The starting design is a 94-residue minibinder that lays two helices against an aminoglycoside-2''-adenylyltransferase from Zooshikellaceae. Its first helix presents acidic and hydrophobic side chains to a surface rich in basic and aromatic residues, while its second rests against the target's C-terminal helix.

Target sequence: MNSIELLTVVHQYLLAKGIDNWVFGGWAEELYQLREPGWHSDIDLLVRDHCFTYVDNLLESDGTLVDIPEKRFSHKRAFEYHSIRVELFLVDPVTLTTNFFADCHLFKWPVDTFHNTLKFPGLGICSKTALQAYREVHKKIVAKRKLQLMEFENESN

Starting binder sequence: SELRAIQEAYESDVDDAFDTLVGAGKPISNEKNALIAAVEAEYGGGEQRRRVAKIRKKYGKKRKKVLAKFRARKGELAAKRDRLSAEARERMAQ

This is the structural model for those sequences.
């Protein structure tokens, strides 16, 4: 069951393994009361690092983290922990950027992403500003897909 | 709700499928452009046009295959969402 208790266990487990992480996505929205309490399909976390090298080594060596290689991208890693899907989103610690969609969109996170945050026992949570900024950019990315598909098809000729 | 979570999982999986499409398309375009540039540097006139047309046809076929895989994958994901949503609605009706 994907619950607040499981979220806390996952967050703390990754901290104990040396992976600083901040709750993001649907759980963060619920904790900020931006959506009603409800069912969550996965756990989304931001990881502040230059690359996923350390995470990748951990996924190879730690049997409690069951890798999901189909979700391996430059900006994302995914695994199961106790049968719950966890997704990690990479944020560069110097530039505060993520390269989405095979480097098609360089997203700049708000400067307060990691320190103007909700205080909640046992959890690190990204800022409310970061949640809102990501929702705005994701809408733009989705809206551009029709044009990108047309351009992809035109280049096929 | 469970229905919202099913829809959000679908949207996340489509994001990943699109990312795969874009990632596959970049090297195809780069290879095409590099070969065209080489032809344009070495040949002129009709020979240049013939060679460029052949390259464009080959790489257009490669891109069409990748696009077809994305569309098929998106269709599979939509069907999965619809099935899971129908099952969830049946449980709610009990």

All structures and outcomes here come from computer prediction, with nothing measured at the bench. Each mutant makes one swap in the binder and is compared with the template, the best design up to that point.

Problem: Binder Thr20 grazes target Phe73. What does T20I do?

Solution: The mutant comes out level in the prediction. Isoleucine packs against Phe73, but the added hydrophobic contact seems to count for little, and the template stays.

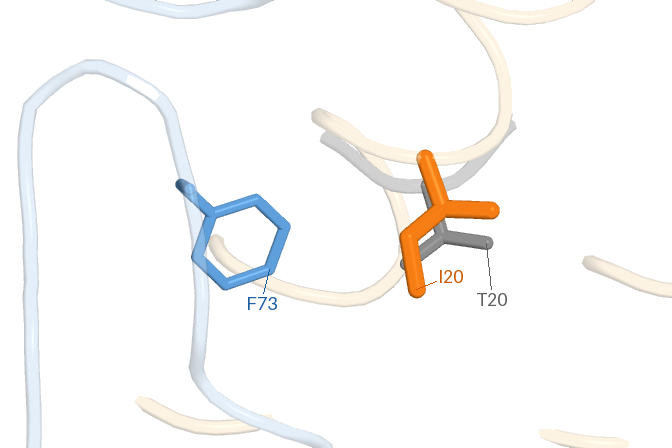
T20I beside target Phe73, with the old side chain gray, the new one orange and the target's residues blue. The close-ups each come from a single predicted structure, whose polar contacts are dashed; only those that persist from model to model count as bonds in the text.

Problem: T20S removes a methyl group from the same threonine near target Phe73. How does it fare?

Solution: It ties with the template. Serine still brushes the ring, suggesting that the methyl contributes little.

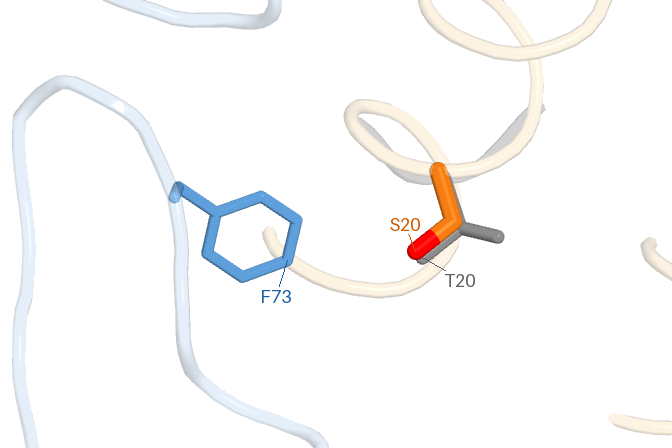
T20S beside target Phe73.

Problem: Gly60, in the binder's second helix, lightly touches target Glu155 and Ser156. What follows from G60N?

Solution: The prediction hardly moves. Asparagine meets Ser156 and hydrogen-bonds to the backbone of target Asn157. Losses elsewhere may offset this, including the bond from binder Asp19 to the backbone of target Ala102.

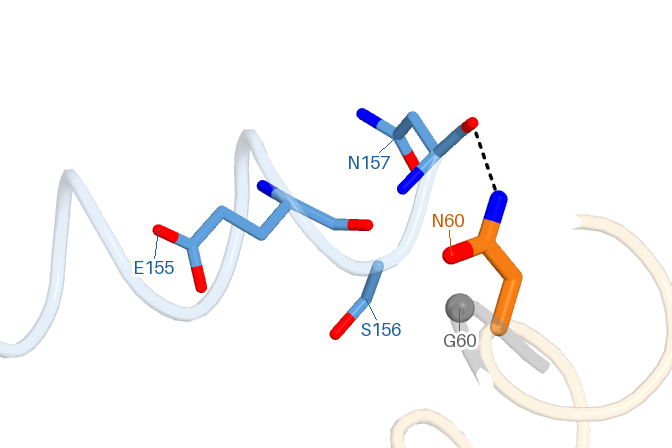
G60N with target Glu155, Ser156 and Asn157.

Problem: Binder Arg71 forms a salt bridge with target Glu153. What happens when R71Q removes the charge?

Solution: Neither design pulls ahead. Glutamine only skims Glu153, so the bridge appears dispensable, though a new hydrogen bond from binder Asp19 to the backbone of target Phe101 may compensate.

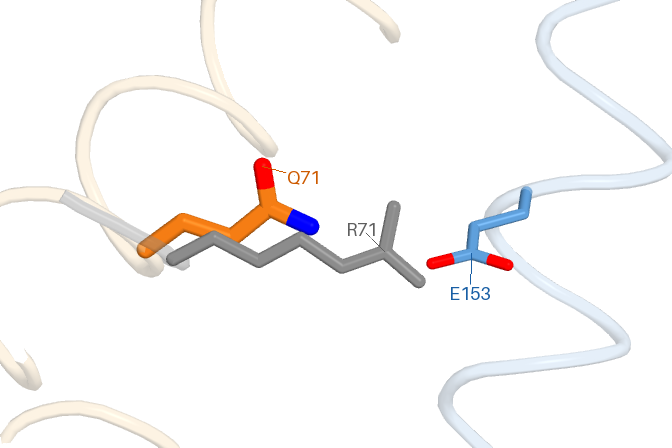
R71Q with target Glu153.

Problem: Binder Lys64 rests on target Ser156. How does K64S compare?

Solution: The two come out even. The short serine scarcely reaches Ser156, which suggests a minor contact.

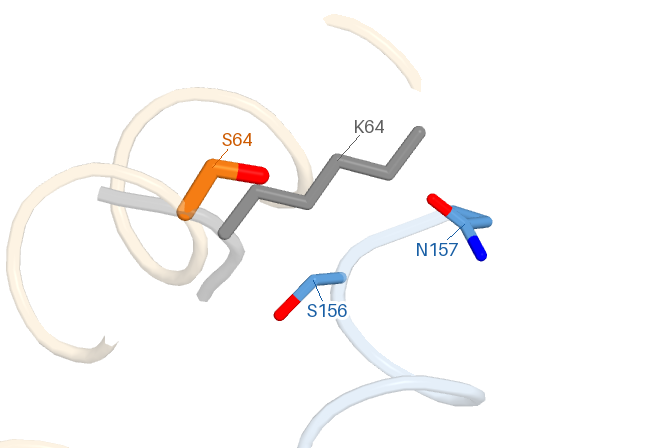
K64S with target Ser156 and Asn157.

Problem: Binder Asp15 lies against target Phe101 and His138, hydrogen-bonds to that histidine and forms a salt bridge with target Arg145. What does D15P do?

Solution: The mutant holds level in the prediction. Proline gives up both polar links and packs against Arg145. Binder Asp19 now bridges to that arginine, and binder Phe18 and Val22 reach Phe101, perhaps making up the difference.

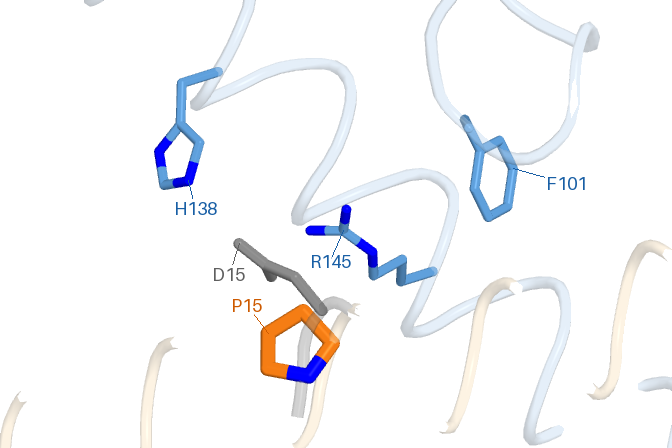
D15P with target Phe101, His138 and Arg145.

Problem: Binder Phe70 sits against target Leu149. Where does F70L land?

Solution: It lands alongside the template. The smaller leucine keeps only a glancing contact with Leu149, and contacts shift around binder Asp15 and Asp19. The aromatic ring seems optional.

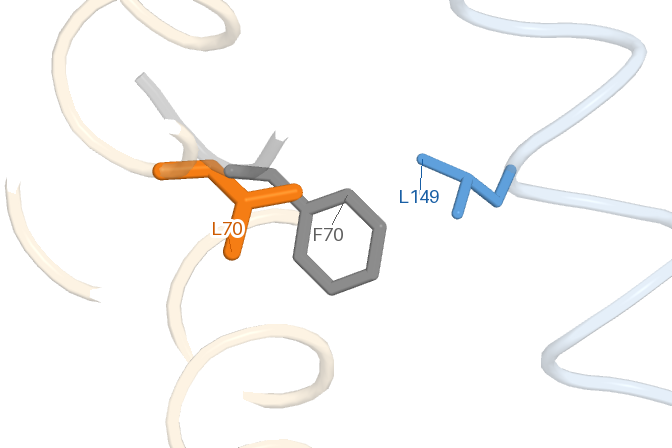
F70L with target Leu149.

Problem: D15E lengthens the binder aspartate that touches target Phe101, His138 and Arg145. What is the result?

Solution: This mutant comes out ahead in the prediction and becomes the template. Glutamate keeps the His138 hydrogen bond and Arg145 salt bridge, and packs along the arginine. As with proline, binder Asp19 gains a bridge to Arg145 and binder Phe18 reaches Phe101. The advantage may lie in allowing that arrangement while retaining the polar links proline cannot make.

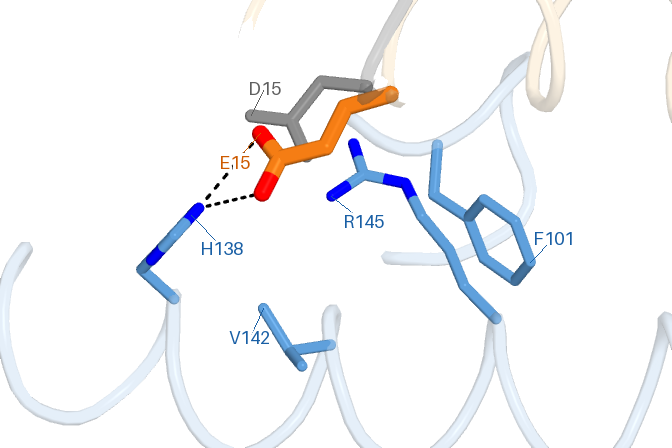
D15E with target Phe101, His138, Val142 and Arg145.

Problem: With D15E in place, binder Lys64 still leans on target Ser156. What does K64N change?

Solution: The predicted standing is about the same. Asparagine makes no lasting target contact, reinforcing the impression that this side chain matters little.

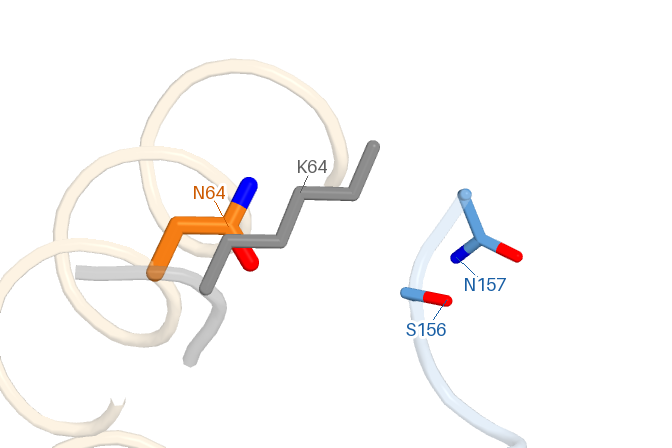
K64N with target Ser156 and Asn157.

Problem: Near the start of the first helix, binder Ala5 packs against target Trp39. How does A5G fare?

Solution: It draws level. Glycine only brushes target Trp39 and Ser41, but binder Ile6 now meets the tryptophan, possibly standing in for the lost methyl group.

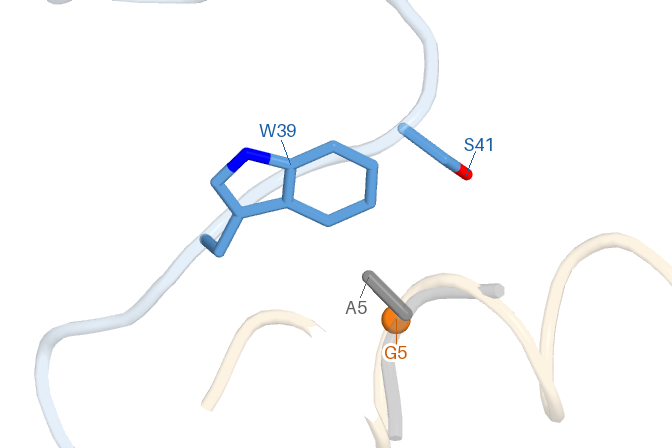
A5G with target Trp39 and Ser41.

Problem: Binder Arg73 has no consistent partner on the target. What comes of R73Y?

Solution: The prediction shows no real difference. Tyrosine just grazes target Glu70, probably too far out for its ring to be useful.

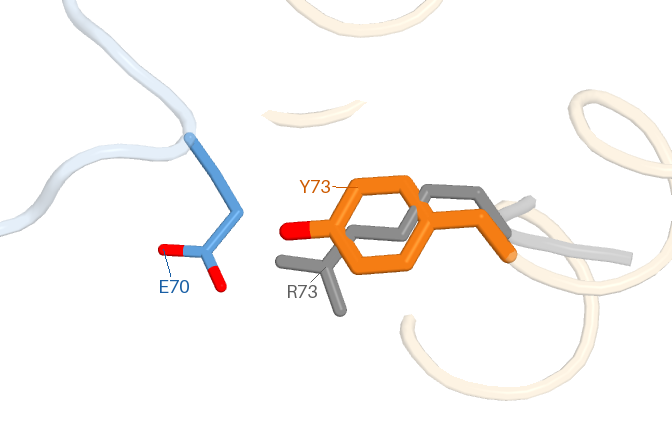
R73Y with target Glu70.

Problem: Binder Arg63 lies against target Phe152 and Glu155, forming a salt bridge with the latter. What does R63M do?

Solution: The prediction puts this mutant far ahead, and the template now carries both D15E and R63M. Methionine packs against target Phe152 and Ser156. Binder Lys26 leaves the backbone of target Ala102 for Phe152, while binder Ser29 and Lys32 take up Glu155 through a hydrogen bond and a salt bridge. A flexible, nonpolar side chain likely suits the aromatic ring better, and may free Glu155 for the first helix.

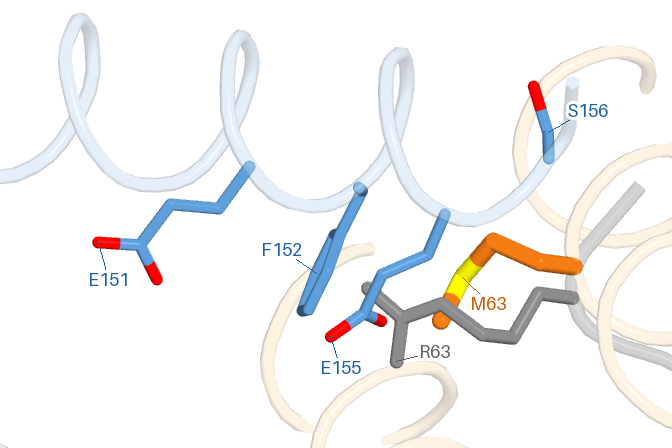
R63M with target Glu151, Phe152, Glu155 and Ser156.

Problem: In this template, binder Arg71 still pairs with target Glu153. How does R71Y compare?

Solution: It comes out neither ahead nor behind. Tyrosine replaces the salt bridge with a hydrogen bond. As with glutamine, positive charge seems unnecessary here.

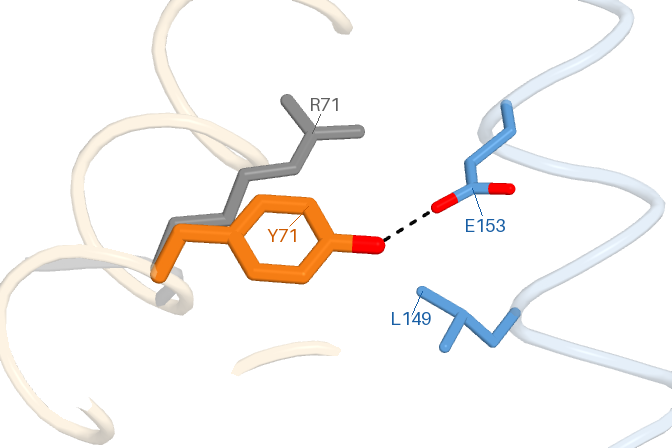
R71Y with target Leu149 and Glu153.

Problem: Binder Arg73 now lightly touches target Glu70. What follows from R73K?

Solution: Mutant and template are about even. Lysine keeps the charge but finds no stable partner, consistent with a position at the fringe of the interface.

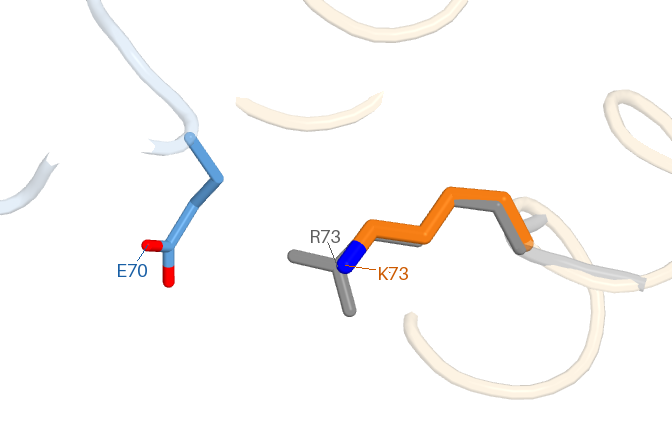
R73K with target Glu70.

Problem: Binder Leu21 packs against target Phe152. What happens with L21F?

Solution: The prediction is essentially unchanged. The new ring has no sustained target contact, and binder Lys26 also loses Phe152. Binder Phe18 regains target Phe101 and Gln148, which may balance those losses.

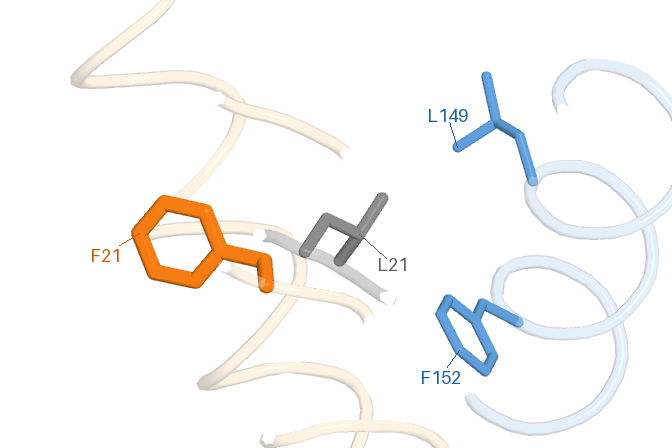
L21F with target Leu149 and Phe152.

Problem: Binder Asp13 forms salt bridges with target Lys71 and Arg85. Where does D13G land?

Solution: It keeps pace with the template. Glycine loses both bridges, and binder Asp19 lets go of target Phe101 and Arg145. The contacts do not explain why this costs so little.

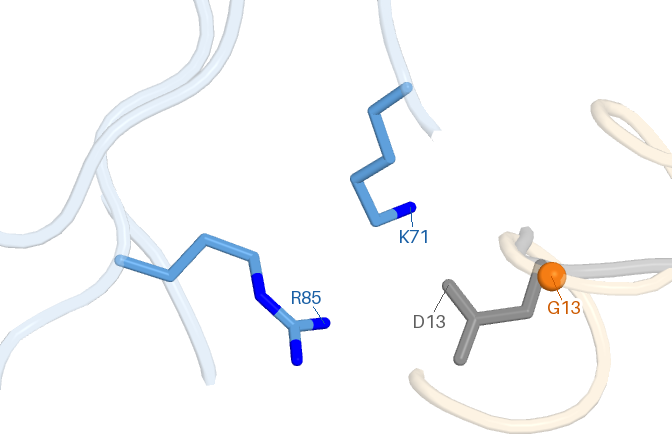
D13G with target Lys71 and Arg85.

Problem: Binder Asp16 bridges to target Lys71 and Lys76, rests on target Phe73 and lies near the like-charged target Glu87. What does D16N do?

Solution: The mutant comes out behind in the prediction, so the template stays. Asparagine keeps the Phe73 contact and hydrogen-bonds to Lys76, but both salt bridges vanish. Since the shape is nearly identical, attraction to the lysines probably outweighs repulsion from Glu87.

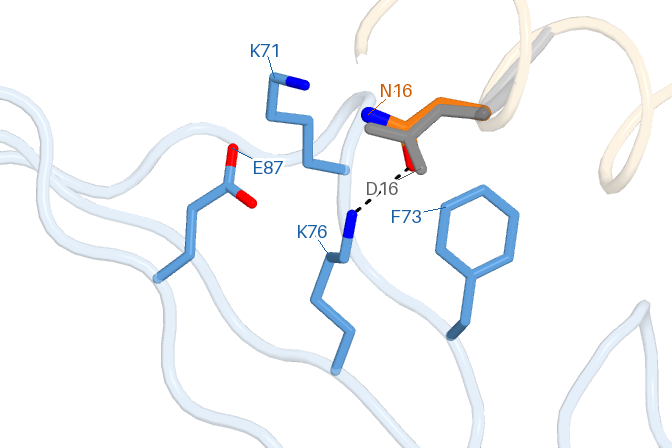
D16N with target Lys71, Phe73, Lys76 and Glu87.

The best design overall carries D15E and R63M. It comes out far ahead of the starting design in the prediction, with a confidently modelled interface.

Its sequence is: SELRAIQEAYESDVEDAFDTLVGAGKPISNEKNALIAAVEAEYGGGEQRRRVAKIRKKYGKKMKKVLAKFRARKGELAAKRDRLSAEARERMAQ

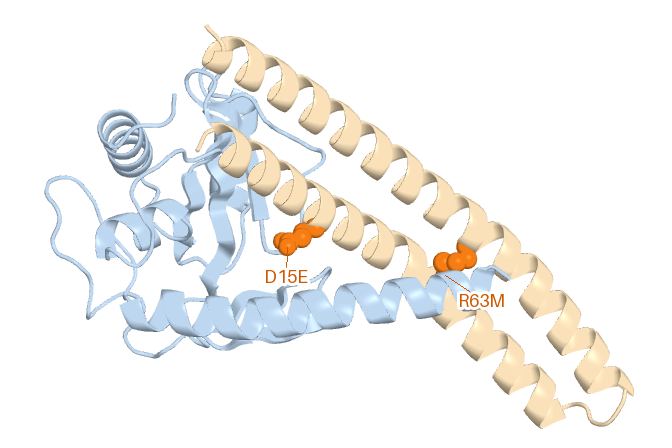
The whole final complex, with the target pale blue, the binder pale orange and the side chains changed by D15E and R63M as orange spheres.

Against this target, the predictions favor an acidic first helix paired with nonpolar packing on the target's C-terminal helix. Binder position 16 does better with a negative charge facing target Lys71 and Lys76. At position 15, glutamate is the best residue tried for engaging target His138 and Arg145. At position 63, methionine against target Phe152 brings the largest predicted gain, with binder Ser29 and Lys32 serving as polar partners for target Glu155.

Binder Phe18, Asp19, Val22 and Leu67 fill out the modelled interface, though no swap tests them. Binder positions 5, 13, 20, 21, 60, 64, 70, 71 and 73 tolerate the individual swaps tried but gain nothing from them. The predictions argue against neutralizing binder Asp16, against keeping arginine at position 63, and against assuming that every salt bridge matters equally.